# Reading the interface of a minibinder for a bacterial inorganic diphosphatase

The starting design was an 89-residue minibinder, modelled with one strand and two helices set against a bacterial inorganic diphosphatase. All structures and binding effects described here were computed rather than measured, and they could be mistaken.

Target sequence: MIYKWYDEISNSDEITQGDLIFDCNIPILNSGVYETIISEEHTVEEPIDVKRVNVIVLSQACDIKNEKIDSIVLCPVFPLKQLSSINSYYKSKDGRESLRQGKEPAFHLLNNYENSNLNFPYSVVEFHRIYALPKEYLKSSLVRIDQRLRLLPPYREHLAQAFARYFMRVGLPLDIDRDAIKSL

Starting design: SELIRRLLREGDYLQVVNLLSEDEVNDLLNELFEEGDLKNAIMVAASFAIMYRESYVVFPLSGGWQIEVVKIRDDPEGPTYMVRVEKVN

The binder's third strand paired with a target strand, with backbone hydrogen bonds joining binder Pro79, Tyr81, Val83 and Val85 to target Val50, Ile48, Glu46 and Val44, respectively. At one end, binder Asp74 formed a salt bridge with target Arg52. At the other, binder Trp65 lay against target Ile38 and Ser39.

Alongside, the binder's fourth helix placed Ala46 against target Ile48, and Ile50 among target Pro27, Val50 and Tyr137. Leu14, on the binder's second helix, met target Pro27, Pro134 and Tyr137.

## The paired strands and their surroundings

In the Gln15Lys + Val85Leu variant, the predicted interaction with the target was roughly preserved. On the second helix, Gln15 had only grazed target Asp70, whereas lysine formed a salt bridge with it. Leu85 kept the backbone bond to target Val44, although binder Leu38 lost contact with that residue. The added charge pair brought no net benefit, and the starting design was retained.

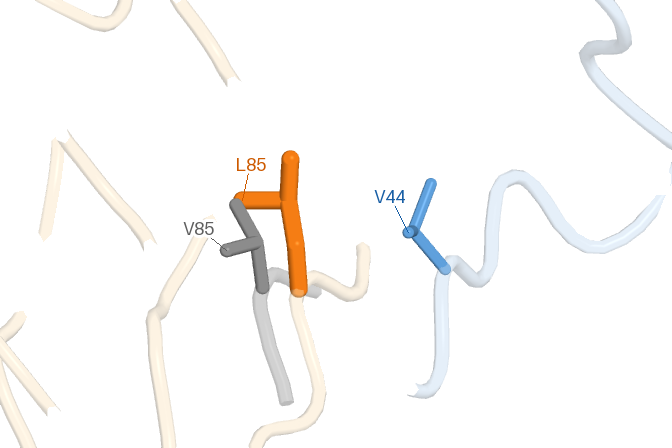
Val85Leu beside target Val44, with the old side chain in gray, the new one in orange and the target in blue. Each close-up shows one of several predicted models, with close polar atoms joined by dashes; the text counts only contacts that most of the models share.

Ala46Trp + Val83Asn was flagged for a large predicted loss of affinity. Ala46 had rested against target Ile48, and Val83 had paired with target Glu46. The variant could not be placed reliably, so its contacts were unknown. Tryptophan may have crowded the interface, or asparagine, a poor strand former, may have loosened the pairing.

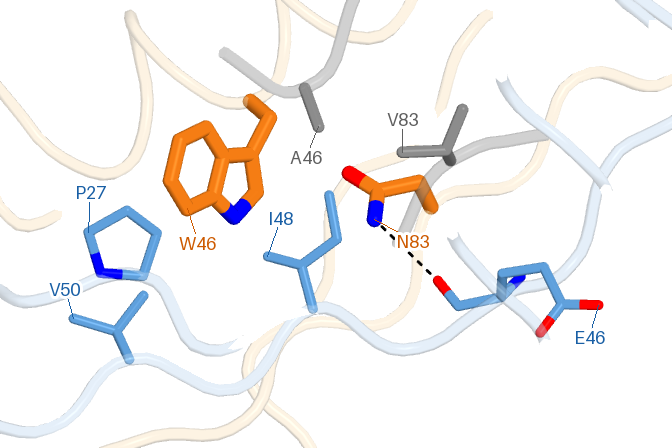
Ala46Trp + Val83Asn with target Pro27, Glu46, Ile48 and Val50.

Once Thr80Glu + Val83Lys was in the sequence, computed affinity was far lower. Thr80 had hydrogen-bonded to target Asp49, which a glutamate could repel, while lysine put a charge where Val83 had paired with target Glu46. Both mutations also removed β-branched side chains, which favor strands. Without a dependable model of the complex, these remained possibilities.

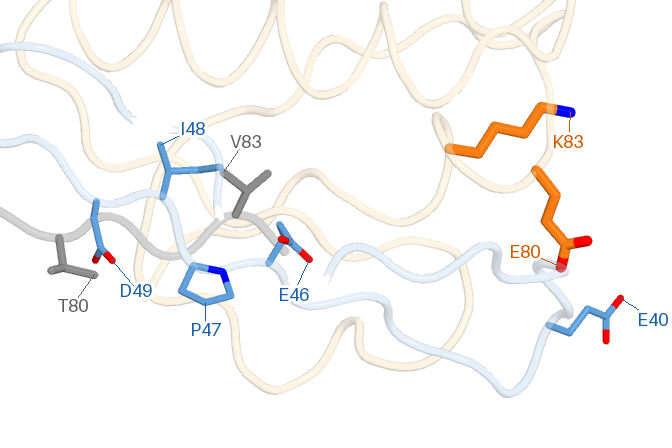
Thr80Glu + Val83Lys laid onto the earlier design's pose, near target Glu46, Pro47, Ile48 and Asp49.

With Gly78Ser + Glu86Arg, the binder was predicted to bind far worse. Gly78 had skimmed target Val50 and Arg52, and Glu86 had touched target Thr43, but the new contacts could not be established. The start of the strand may have needed glycine's backbone freedom, or its far end may have tolerated arginine poorly.

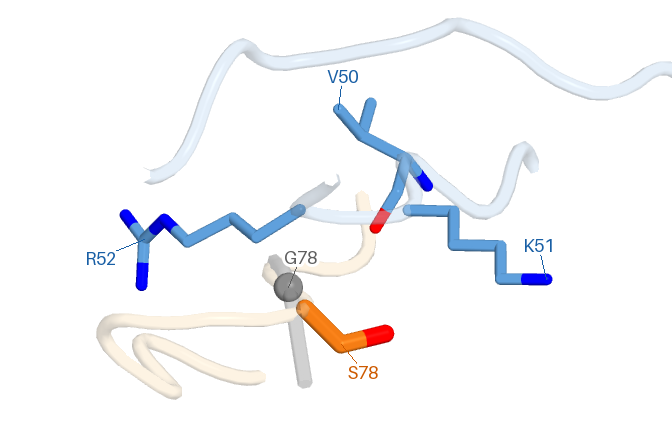
Gly78Ser laid onto the earlier design's pose, beside target Val50, Lys51 and Arg52.

When Tyr81Val + Glu86Arg was applied, predicted binding fell sharply. Tyr81 had both paired with target Ile48 and covered target Val50. Valine could plausibly keep the backbone bond but would offer much less surface, although the variant's placement was too uncertain to confirm this. Glu86Arg appeared in both this variant and the preceding one, and could have contributed to either loss.

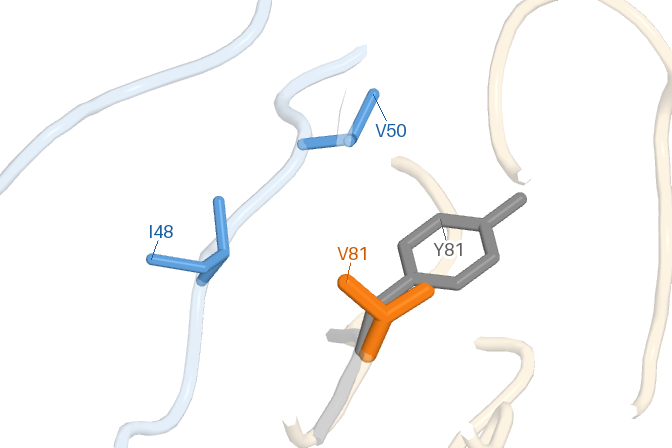
Tyr81Val with target Ile48 and Val50.

In the Asp75Gln + Gly78Phe variant, the modelled interaction was greatly weakened. Asp75 had made a backbone hydrogen bond to target Arg52, which Gly78 also approached, and no trustworthy arrangement emerged afterward. Both a small and a large replacement for Gly78 had now accompanied steep losses, suggesting a need for glycine, though neither was tested alone.

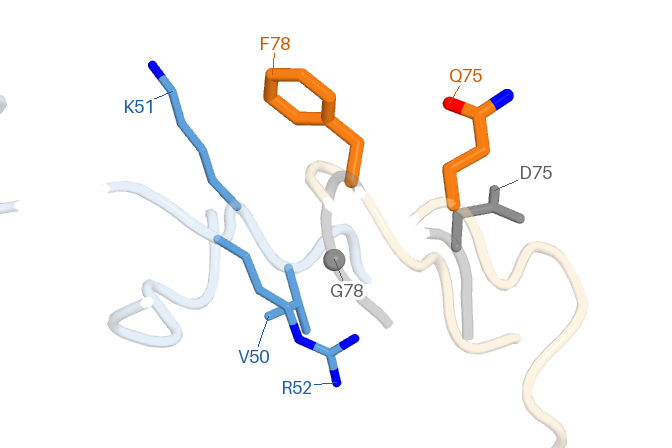
Asp75Gln + Gly78Phe near target Val50, Lys51 and Arg52.

Met82His + Glu86Asp was flagged for a predicted affinity loss, plain but less severe. Met82 had stretched across target Glu45, Glu46 and Pro47, and Glu86 had reached target Thr43. The new geometry was unresolved, but a stiffer, more polar histidine and a shorter aspartate might have covered these surfaces less well. The starting design remained the best design so far.

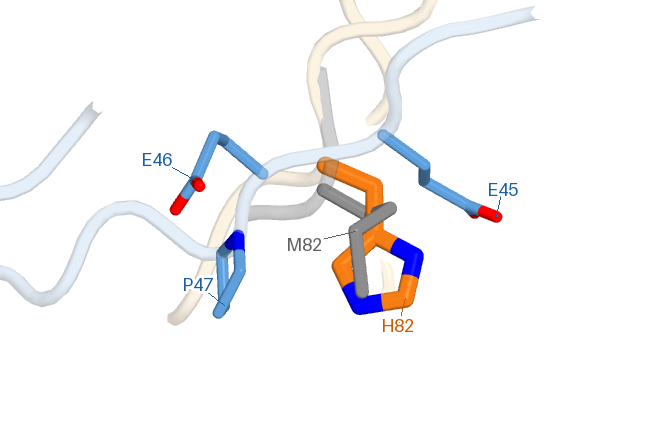
Met82His beside target Glu45, Glu46 and Pro47.

## The helical face and its flanks

Once Ile50Leu + Glu86Gln was in the sequence, predicted affinity was far higher. Leu50 stayed against target Pro27 and Val50 but left target Tyr137, and binder Met51 lost contact with target Glu136. Gln86 still touched target Thr43, while neighboring binder Lys87 gained a salt bridge with target Glu40.

Leucine branches farther from the backbone than isoleucine and generally suits helices better, so it may have fitted this hydrophobic patch more comfortably. Glutamine also removed a negative charge near an acidic stretch of the target. Either could have helped, and both were carried forward in the new best design so far.

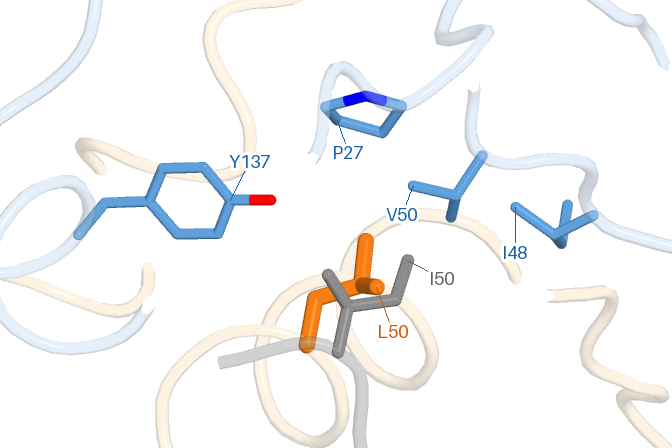
Ile50Leu among target Pro27, Ile48, Val50 and Tyr137.

With Ala46Met + Val83Met added to that design, the binder was expected to bind far worse. Met46 still met target Ile48, and Met83 kept the backbone bond to target Glu46. However, binder Ile42 lost contact with target Glu46, and binder Lys87 sat less closely against target Glu40. The longer side chains may have displaced their neighbors, consistent with earlier losses when these positions were changed.

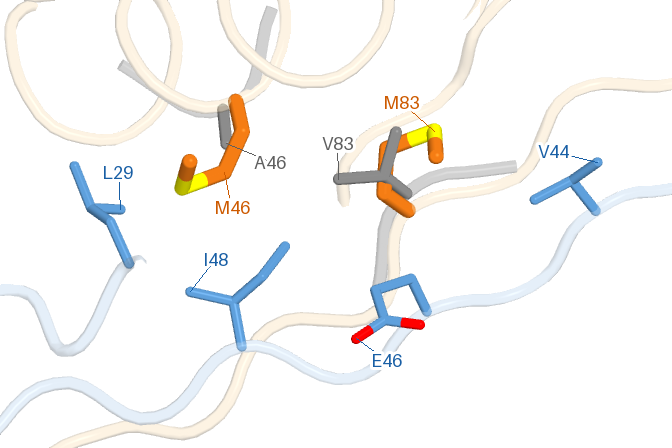
Ala46Met + Val83Met with target Leu29, Val44, Glu46 and Ile48.

When Leu14Tyr + Lys39Leu was applied, computed binding dropped steeply. Leu14 had nestled among target Pro27, Pro134 and Tyr137, whereas Lys39, on the fourth helix, had only brushed target Val33. The variant had no reliable placement. A bulky ring with a polar tip may have fitted poorly at position 14, though losing the lysine could also have mattered.

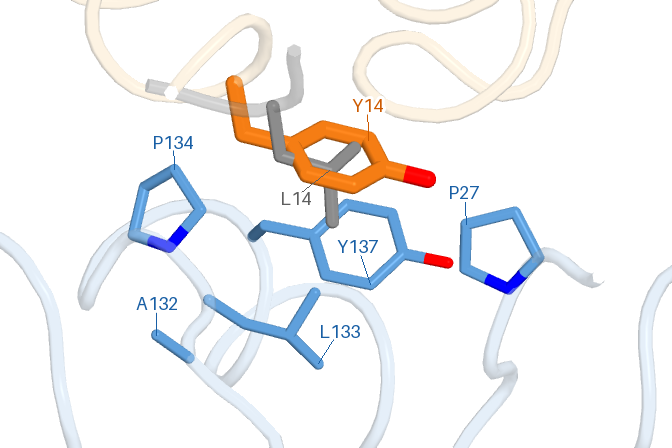
Leu14Tyr near target Pro27, Leu133, Pro134 and Tyr137.

In the Leu38Glu + Met51Phe variant, the predicted interaction was about unchanged. At one end of the fourth helix, Phe51 kept contact with target Tyr137 and added target Glu136 and a backbone hydrogen bond to target Ser140. Binder Leu50 also reached target Asn25 and Tyr137. At the other end, Glu38 gave up leucine's contact with target Ile38, and binder Trp65 lost its hold on the same target loop. Gains and losses may have cancelled, and the pair was not kept.

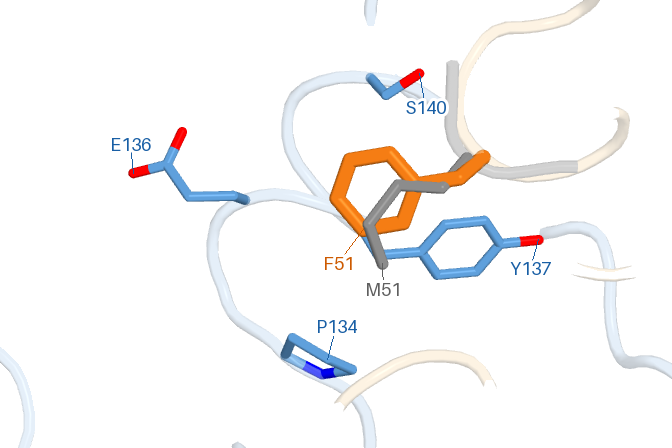
Met51Phe with target Pro134, Glu136, Tyr137 and Ser140.

Trp65Tyr + Pro76Trp was flagged for a large drop in predicted affinity. Trp65 had spanned target Ile38, Ser39 and Glu40, while Pro76, in a binder loop, had scarcely reached target Arg52. The new contacts were uncertain. Tyrosine's smaller ring may have covered too little, or replacing proline may have unsettled the turn into the paired strand.

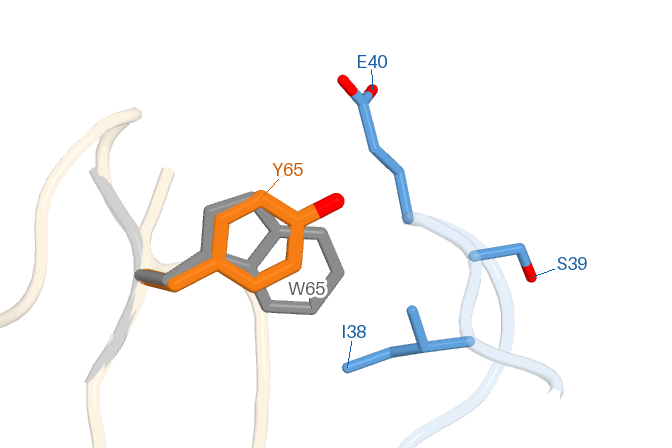
Trp65Tyr laid onto the earlier design's pose, beside target Ile38, Ser39 and Glu40.

Once Leu14Phe + Asp74Glu was in the sequence, modelled affinity was far lower. Phe14 kept leucine's partners and added target Leu133, and Glu74 preserved the salt bridge with target Arg52. Elsewhere, binder Leu50 lost target Val50, binder Asp75 lost its backbone bond to target Arg52, and binder Lys87 loosened against target Glu40. The larger side chains seemed to fit locally at the expense of the wider interface.

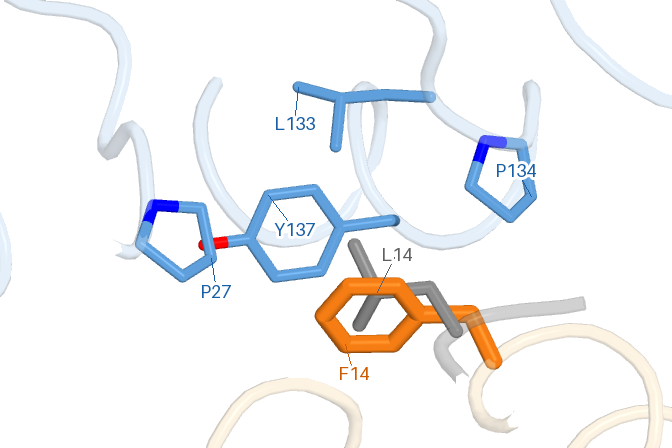
Leu14Phe among target Pro27, Leu133, Pro134 and Tyr137.

## Around the ends of the paired strand

With Met51Phe + Pro79Ile, the binder was predicted to bind better. Phe51 again supplemented its contact with target Tyr137 by touching target Glu136 and making a backbone bond to target Ser140. Ile79 kept the backbone bond to target Val50, but its side chain leaned on target Arg52 instead. Binder Leu50 gained target Asn25 and Tyr137, and binder Ile42 gained target Ile48.

The aromatic ring may have covered the target helix more fully, this time with Leu38 intact, and isoleucine generally suits strands better than proline. Neither mutation was isolated. Both were carried forward in the new best design so far.

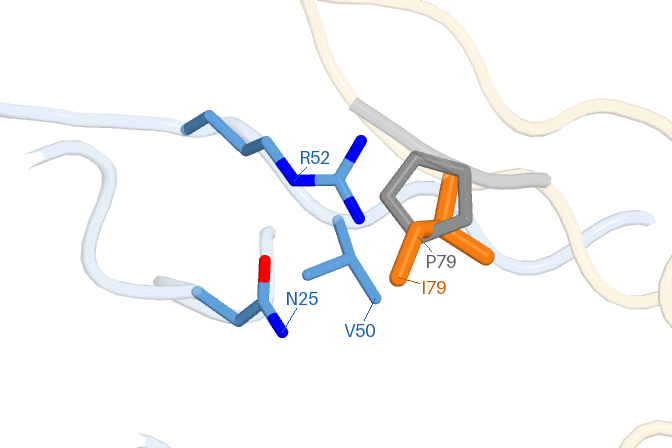
Pro79Ile with target Asn25, Val50 and Arg52.

When Pro76Val + Gln86Met was applied, predicted binding stayed essentially flat. Val76 was as marginal to target Arg52 as proline had been, and Met86 kept the contact with target Thr43. Binder Lys87 lost its salt bridge with target Glu40, suggesting that this bridge was dispensable here. The variant was not adopted.

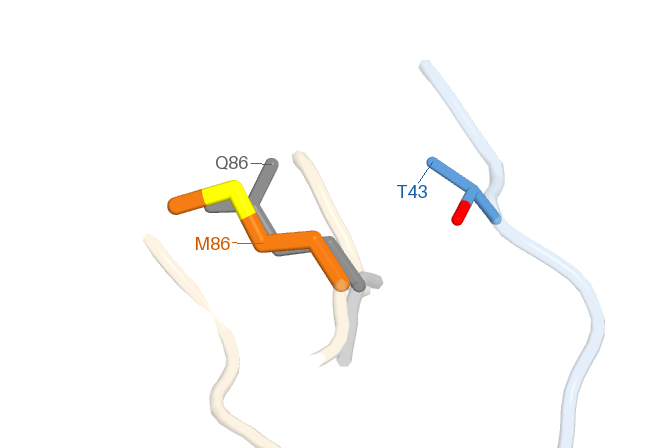
Gln86Met beside target Thr43.

In the Val25Ile + Gln86Glu variant, the computed interaction was roughly preserved. Position 25, on the third helix, had no consistent target contact before or after. Glu86 still touched target Thr43, and binder Val85 gained contact with target Ile38. Restoring glutamate at no evident cost suggested that Ile50Leu had supplied much of the earlier large gain, although the accompanying changes left this an inference. Neither mutation was kept.

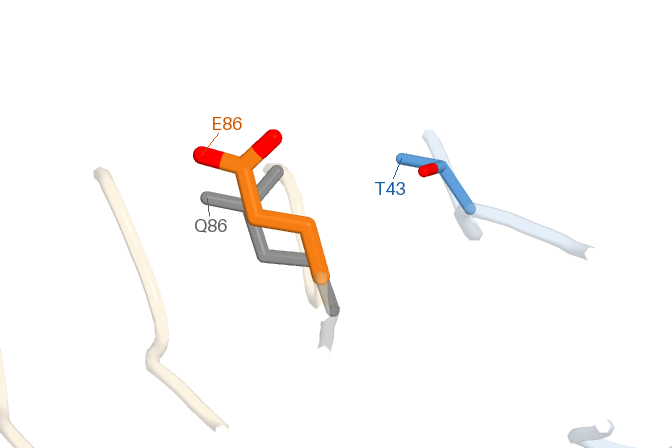
Gln86Glu beside target Thr43.

## The interface as a whole

The best design overall carried Ile50Leu + Met51Phe + Pro79Ile + Glu86Gln. It was predicted to bind far better than the starting design, with a confidently modelled interface.

Final design: SELIRRLLREGDYLQVVNLLSEDEVNDLLNELFEEGDLKNAIMVAASFALFYRESYVVFPLSGGWQIEVVKIRDDPEGITYMVRVQKVN

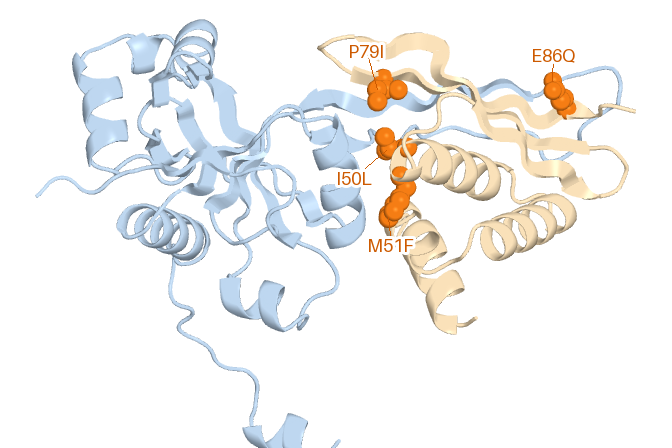
The whole final complex, with the target in pale blue, the binder in pale orange and the side chains that differ from the start as orange spheres.

The predictions favored a binder that paired its backbone with the target strand from Val44 to Arg52. On the binder, that meant strand-forming Ile79, Thr80 and Val83, aromatic Tyr81 and flexible, hydrophobic Met82, preceded by Gly78. Binder Asp74 supplied a short acidic partner for target Arg52.

Beside the strand, the predictions favored hydrophobic side chains of closely matched size: leucine at binder positions 14 and 50 around target Pro27 and Tyr137, alanine at 46 against target Ile48, and phenylalanine at 51 along the target helix. Binder Leu38 and Trp65 covered target Ile38. Binder position 86 was more permissive, accepting glutamine, glutamate or methionine.

The predictions disfavored variants with extra bulk at binder positions 14 or 46, replacements for Gly78 or Val83, smaller side chains at 65 or 81, and arginine or aspartate at 86. Because the mutations came in pairs, these cautions were firmest for the combinations tried. Overall, a close nonpolar fit beside an undisturbed strand pairing appeared to matter more for predicted affinity than an extra salt bridge at the rim.